# Fitting a minibinder to the β-sheet of CyaY

The target is the iron donor protein CyaY from Rickettsieae: MDNTEFAKLAEQTISLIAEIIETEDKDCLIDIDFQGDILTLTTNQGIFVINKHSAAKEIWLSSPISGPYHFYYTTGIANSGEFGTRSDGAMSISNRRTMSDDVTNFSSIDYRWQSKSSDDLIDILQQELKINFKNTSKT

The starting design is a 66-residue minibinder: LRITERIERREDYVRFEQEAYDENGNLILRVIVEIPIGEDGSDEESIRKRIRYLRERFARLLRRLQ

Here is the predicted structure of the unmutated complex.
Amino acid sequence: MDNTEFAKLAEQTISLIAEIIETEDKDCLIDIDFQGDILTLTTNQGIFVINKHSAAKEIWLSSPISGPYHFYYTTGIANSGEFGTRSDGAMSISNRRTMSDDVTNFSSIDYRWQSKSSDDLIDILQQELKINFKNTSKT
Amino acid sequence: LRITERIERREDYVRFEQEAYDENGNLILRVIVEIPIGEDGSDEESIRKRIRYLRERFARLLRRLQ
């Protein structure tokens, strides 16, 4: 993955995180400050920062609860038992289905940001912020 | 109220840490942020601006928690 491709995917991921928090935080418990691809979330548990590291091609999370994480991009990986049911026709690649269209949550995204210890960025944020990133309440 | 700050420079990032403790030594608030170096706009002035921003966010949140 080249730097331009990484930057677009990382920026899209961070922007979607911010958008979902804005819509799903009904009690307004999270203060969102998004500037220059750096997302700062101020909560009563502390300050979360999410930013990209282009040289490493990683998204970095600084969590006040569980500490720092470094996430790398992964695609189409079969440790996706959560996806379940794919008949096997999915192999024919790929993929223009990145984030460019009407993506509104993370359940329709076929790539992940994972740490070396197999933590998933979105799972950590969902657990620690109490925001449902995978099944938003659309009406 | 006691506030500590630690800034550590590594080869490809700066680690910024602030902590606030009450009179009993209990942690009230902690910020730990890794600021990448070598990115666009990662000169010394930009890093100082980022640190100043984090100091301001920390102070604002700390006042709200009191």

The site is a face of CyaY's β-sheet and the loops beside it. The binder's third strand runs over target residues I47, V49, S62, W60 and H70, then leads into a loop near the target's H53, S54 and A55. The binder's helix lies alongside, over CyaY's D31, D33, I38 and T42.

All structures here are models, and every verdict on binding comes from a prediction, not an experiment. Each round makes one substitution in the incumbent, the best design so far, and is compared with it. Residues belong to the binder unless marked as CyaY's or the target's.

## The helix and the loop

Round 1 tries L54A, and computed binding goes down sharply. L54, on the helix, only grazes CyaY's V49, yet the alanine variant cannot be placed on the target with confidence. So light a contact hardly explains the loss. The leucine may instead help hold the helix in position against the rest of the binder.

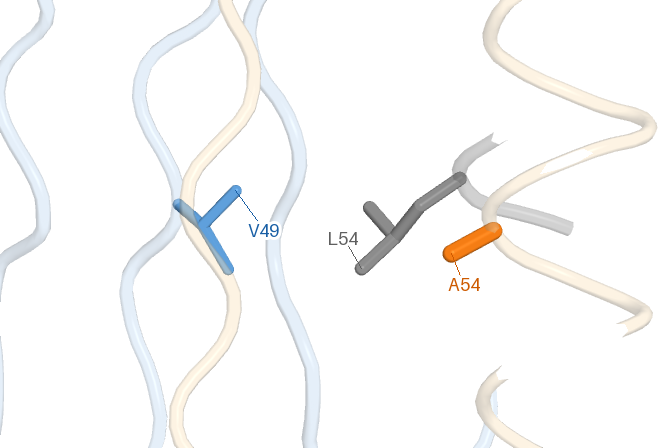
L54A near target V49, with the old side chain in gray, the new one in orange and the target in blue. Each close-up shows one of several predicted models, with close polar atoms joined by dashes; only those that persist from model to model count as bonds in the text.

Round 2 makes E39D in the loop, and computed binding holds about level. The glutamate hydrogen-bonds to CyaY's H53 and to the backbone of its A55, while resting against its S54. The shorter aspartate gives up the histidine bond but packs there instead, and bonds to the target backbone at both S54 and A55. The trade looks even, and the incumbent stays.

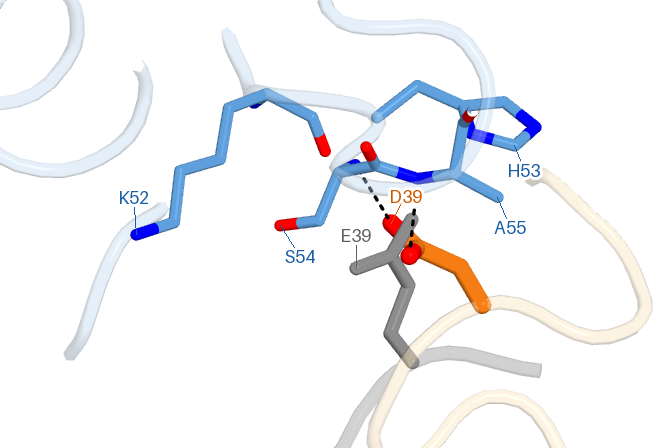
E39D beside target residues K52, H53, S54 and A55.

With R57A in round 3, computed binding goes down. This helix arginine forms a salt bridge with CyaY's D31 and a hydrogen bond to its T42. Alanine can do neither and merely brushes the target's T42 and I47. The binder's R64 takes over the bridge to D31, but apparently that does not make up the difference.

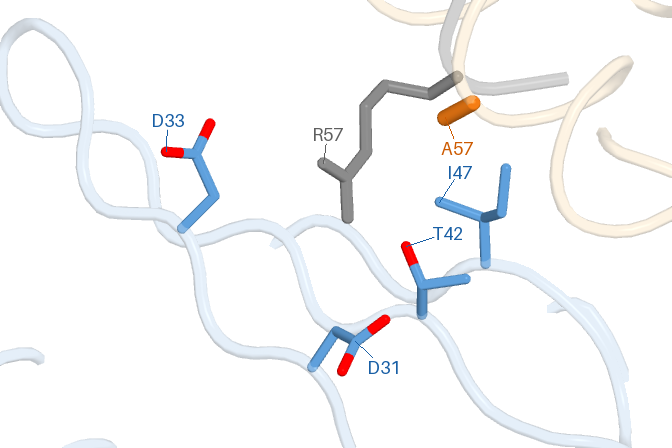
R57A with target residues D31, D33, T42 and I47.

## The third strand and the helix beside it

Round 4 brings I32A, and computed binding goes up. Isoleucine and alanine both make only glancing contact with CyaY's S62, so the contacts offer no explanation. Perhaps a smaller side chain lets the strand settle more comfortably. The I32A design becomes the incumbent.

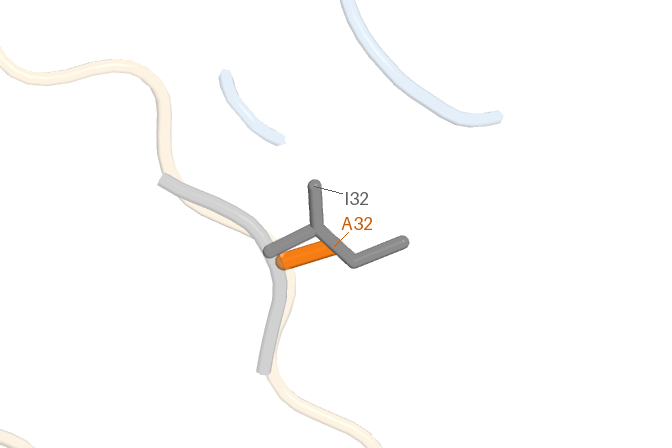
I32A, with no target residue close enough to be drawn.

In round 5, R57L sends computed binding down. Leucine packs against CyaY's I47 but cannot keep the arginine's polar bonds. R64 again picks up the target's D31, and R30 gains a bond to the backbone of target P64, while P36, Y53 and L61 each lose some packing. Together with the alanine result, this suggests that position 57 needs charge and hydrogen bonding more than hydrophobic bulk.

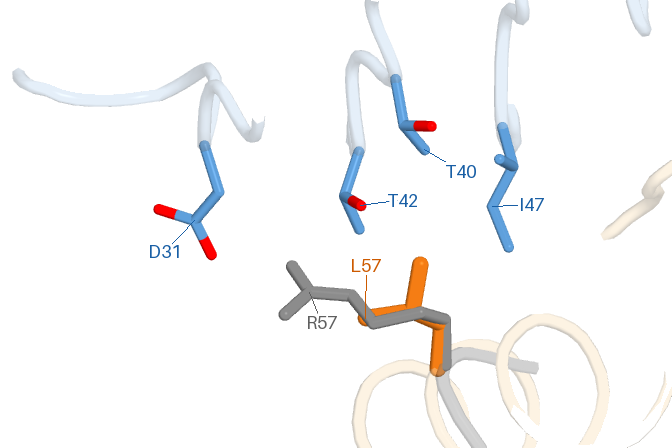
R57L among target residues D31, T40, T42 and I47.

Computed binding goes down steeply in round 6, with V33K. The valine sits against CyaY's V49 and S62 in the middle of the interface, whereas the lysine variant finds no convincing pose. A long, charged side chain is probably hard to bury where a compact, strand-friendly one fits.

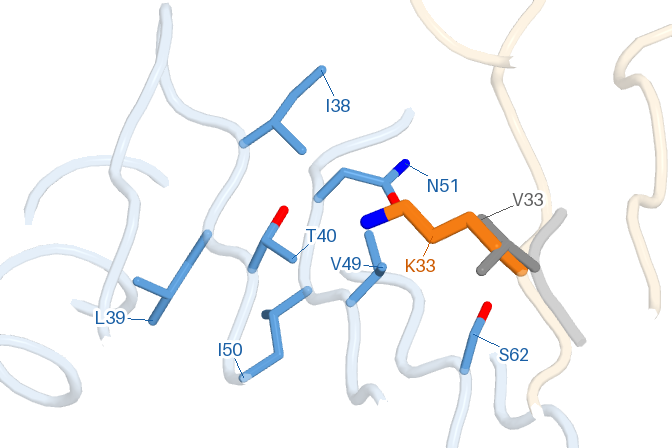
V33K, laid onto the incumbent's pose, with target residues I38, L39, T40, V49, I50, N51 and S62.

Round 7 tests L54I, and computed binding goes down a long way. Both side chains just skim CyaY's I47 and V49, and the one contact lost is between P36 and the target's N51. That is little to account for such a drop. Isoleucine matches leucine in size but branches closer to the backbone, so with alanine also faring badly, leucine's particular shape seems to matter.

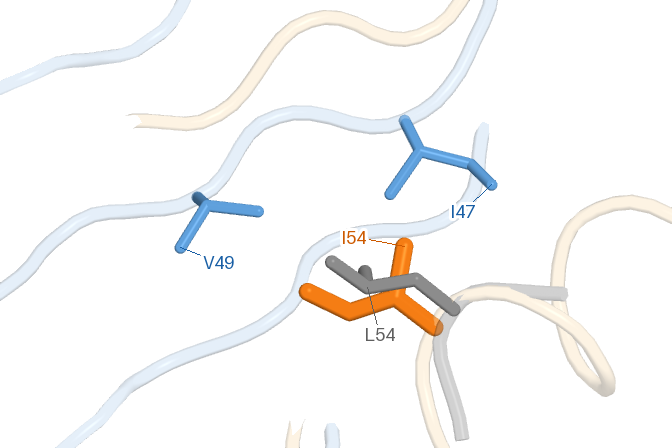
L54I next to target residues I47 and V49.

E34K, in round 8, takes computed binding far down. E34 packs against CyaY's W60 and P68 and hydrogen-bonds to its H70, with a further backbone hydrogen bond to the target's S62. With lysine, the model has no reliable placement for the binder. A carboxylate can accept a hydrogen bond from histidine and a charged amine cannot, which may be part of the reason.

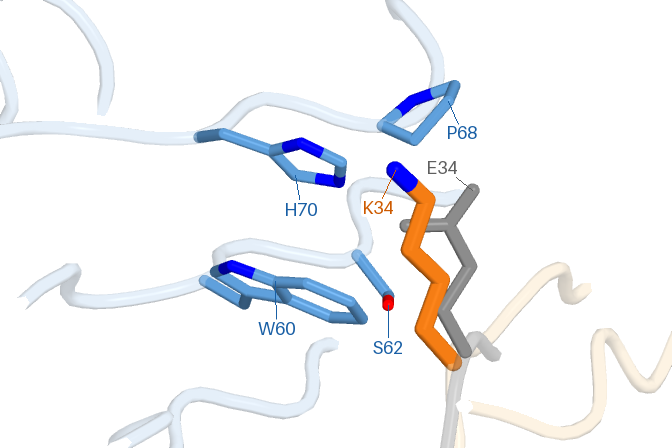
E34K, overlaid on the incumbent's pose, with target residues W60, S62, P68 and H70.

Round 9 substitutes R30Y, and computed binding goes down heavily. The arginine lightly touches CyaY's G46, I47, S63 and P64, while the tyrosine packs on P64 alone. The contacts leave the size of the loss unexplained, though a rigid ring may suit this spot less than a flexible chain.

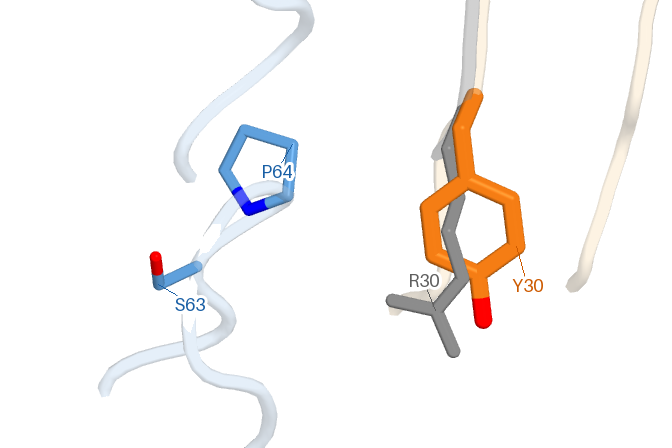
R30Y near target residues S63 and P64.

R50Q in round 10 leaves computed binding essentially unchanged. Glutamine packs against CyaY's I38 just as arginine does, so the charge appears dispensable. Elsewhere, E34, Y53 and R57 gain contacts as P36 and L61 lose some. R50 is retained.

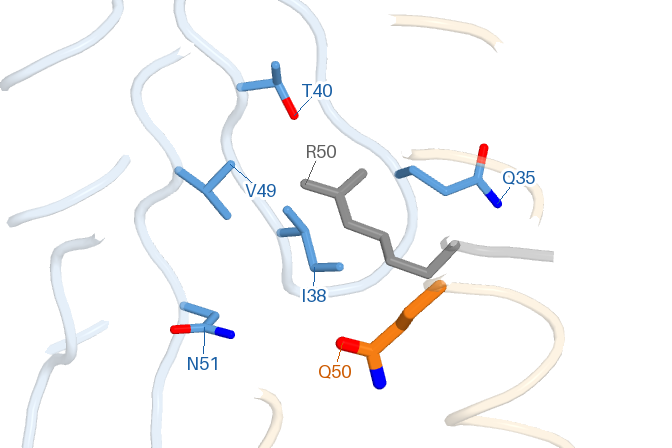
R50Q with target residues Q35, I38, T40, V49 and N51.

Round 11 tries E34R, and computed binding goes down drastically. The glutamate's fit among CyaY's W60, P68 and H70 gives way to a complex the model cannot confidently assemble. Arginine can stack on aromatic rings, but that evidently offers no rescue. Two basic residues with the same result suggest that a long, positive side chain is unwelcome here.

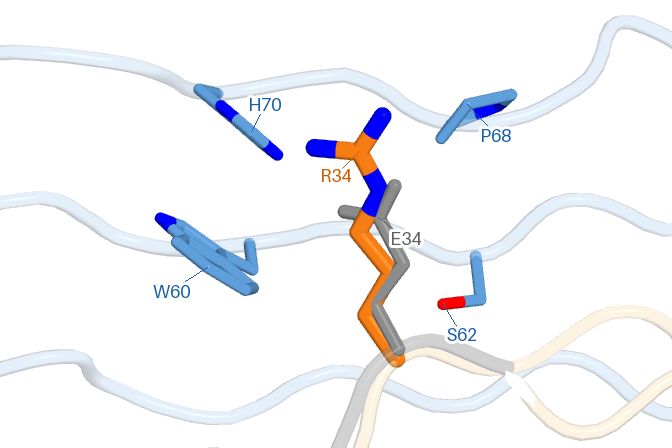
E34R, superimposed on the incumbent's pose, with target residues W60, S62, P68 and H70.

## The rim of the interface

Round 12 puts R15W on the second strand, and computed binding goes up. Old and new side chains alike barely reach CyaY's P68, and Y53 loses its packing on the target's D33, so no new contact accounts for the gain. Tryptophan might stabilize the binder's own sheet. R15W joins I32A in the incumbent.

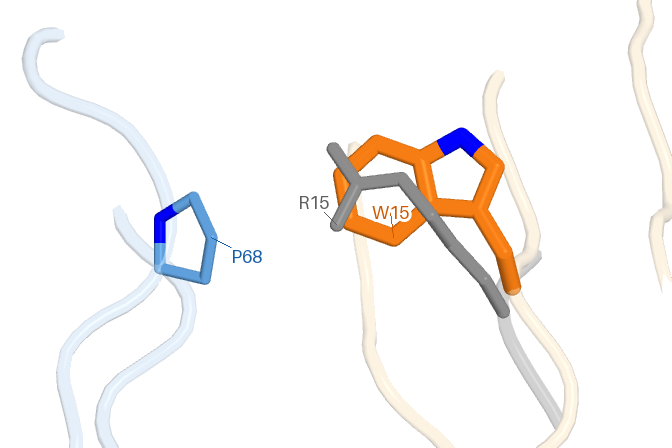
R15W near target residue P68.

With E39I in round 13, computed binding goes down. The glutamate has hydrogen bonds to CyaY's H53 and to the backbone of its S54 and A55, whereas isoleucine only brushes S54. Lost bonds are the tempting explanation, but the substitution also puts a branched, hydrophobic residue in a loop, and this round cannot separate the two effects.

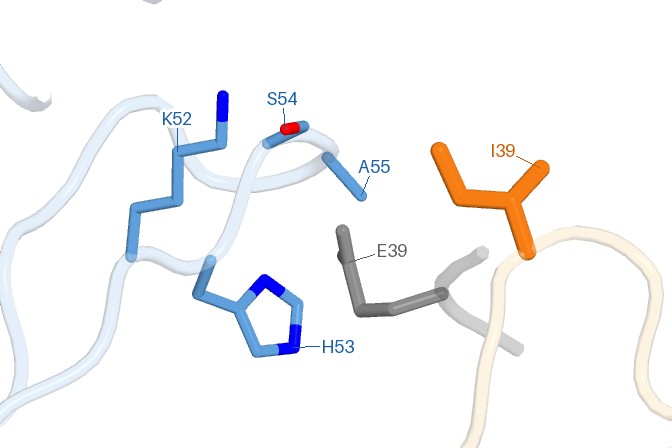
E39I beside target residues K52, H53, S54 and A55.

Round 14 makes L29A, and computed binding goes up substantially. The leucine grazes CyaY's G46, and the alanine lies lightly along its N44, Q45 and G46. The telling change is next door, where R30 now forms backbone-to-backbone hydrogen bonds with the target's Q45 and I47, as paired β-strands do. F58 also gains packing on target I47, though L61 loses its contact with target T43. Removing bulk probably lets the two backbones come close enough to pair. The incumbent now carries L29A + I32A + R15W.

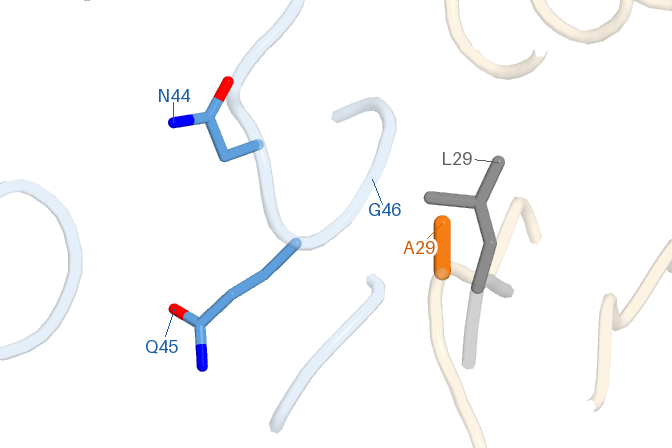
L29A alongside target residues N44, Q45 and G46.

E34D follows in round 15, and computed binding goes down. Aspartate keeps the packing on CyaY's W60 and the bond to its H70, but loses the target's P68 and the backbone bond to its S62. E39 also lets go of target A55. The charge is unchanged, so glutamate's extra reach seems to count as well.

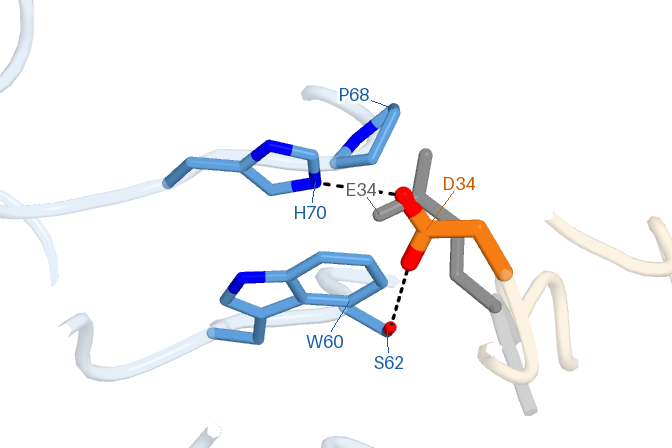
E34D with target residues W60, S62, P68 and H70.

## Along the helix and into the loop

Computed binding barely moves in round 16, with R50V. Valine keeps the packing on CyaY's I38 but drops the arginine's hydrogen bond to its Q35, and E39 loses its hold on the target's S54 and A55. Three quite different side chains at position 50 now do about equally well, all resting on that same isoleucine. The incumbent is unchanged.

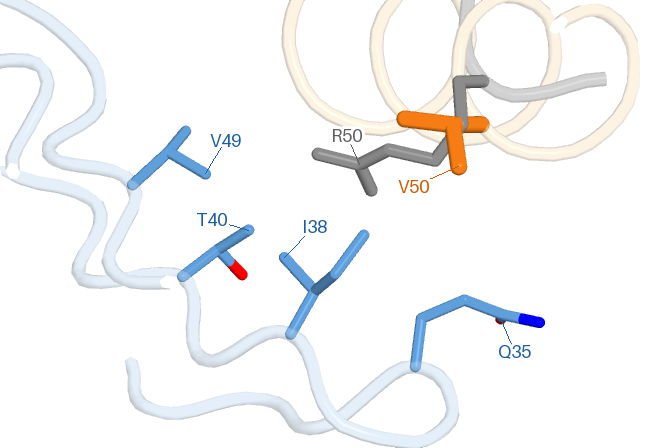
R50V near target residues Q35, I38, T40 and V49.

Round 17 tests Y53S, and computed binding stays about the same. The tyrosine hydrogen-bonds to CyaY's D33 and packs on its Q35 and T40, while serine makes no lasting contact. R50 also loses its bond to target Q35, but R57 gains packing on target T40, which may partly compensate. A well-connected residue can thus be replaceable, although Y53 stays in the incumbent.

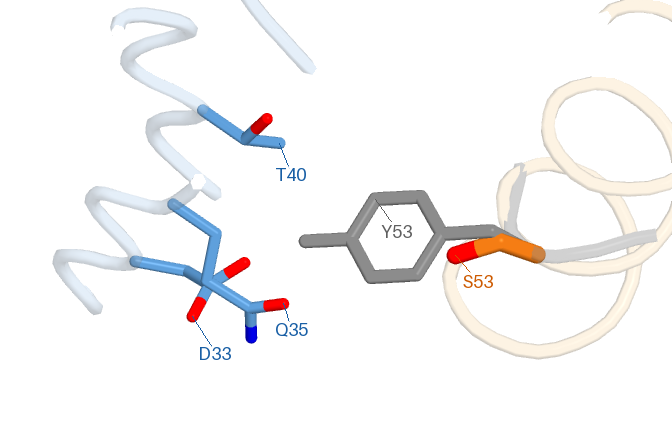
Y53S with target residues D33, Q35 and T40.

L61R, in round 18, drives computed binding down sharply. The leucine packs on CyaY's T42 and G46. Arginine keeps the first contact and adds a hydrogen bond to the backbone of target T43, while R50 gains a salt bridge to target D37 and Y53 packs more widely. However, R30 loses both backbone bonds to the target's Q45 and I47, and E39 loses one to its S54. The longer, charged side chain likely disturbs the strand pairing, at a cost the new contacts cannot repay.

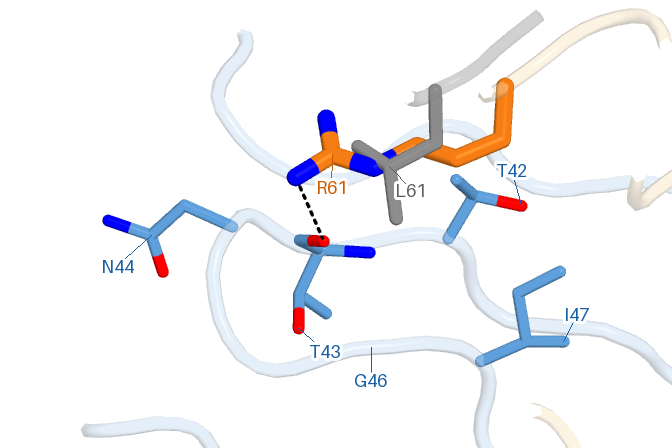
L61R among target residues T42, T43, N44, G46 and I47.

Round 19 tries E39Y, with no real change in computed binding, so the incumbent stands. The glutamate's bonds to the backbone of CyaY's S54 and A55 disappear, and tyrosine makes no persistent contact in their place. Those bonds therefore seem optional, and the earlier drop with isoleucine more plausibly reflects its branched shape in the loop.

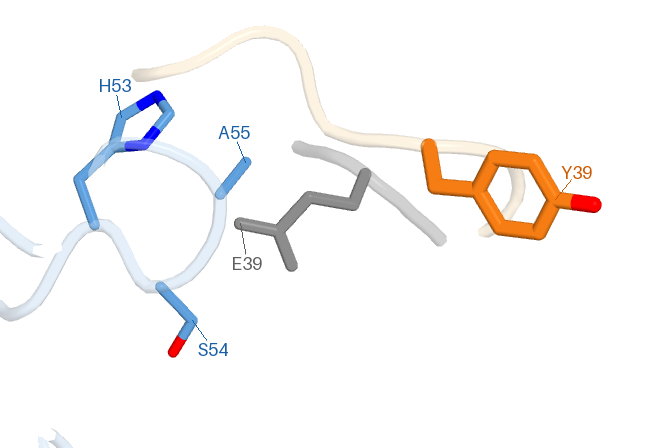
E39Y beside target residues H53, S54 and A55.

## The whole interface

The best design is the round 14 incumbent, R15W + L29A + I32A. Its modelled interface is confident, and its computed binding is far above that of the starting design.

Its sequence is: LRITERIERREDYVWFEQEAYDENGNLIARVAVEIPIGEDGSDEESIRKRIRYLRERFARLLRRLQ

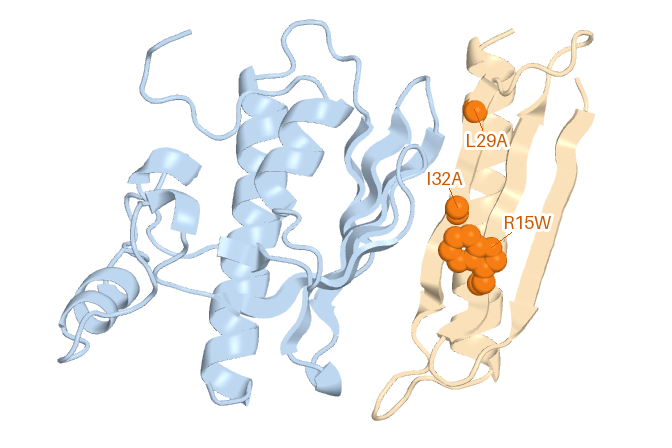
The final complex, with CyaY in pale blue, the binder in pale orange and the side chains that differ from the start as orange spheres.

The predictions favor a binder whose third strand pairs with CyaY's Q45 and I47 through the backbone of R30, with a small alanine beside it at 29. They also prefer alanine at 32 and tryptophan at 15, for reasons the contacts do not reveal. Along that strand, they favor a compact hydrophobic residue at 33 against the target's V49 and S62, and a full-length glutamate at 34 reaching its W60, P68 and H70. On the helix, they favor arginine at 57 for the target's D31 and T42, leucine at 61 over its T42 and G46, and leucine at 54, despite how little it touches.

Positions 50 and 53 tolerate the changes tried, and 39 accepts aspartate or tyrosine, though not isoleucine. For predicted binding, the things to avoid are positive charge at 33, 34 or 61, a shorter acid at 34, tyrosine at 30, a nonpolar residue at 57, and a smaller or β-branched side chain at 54.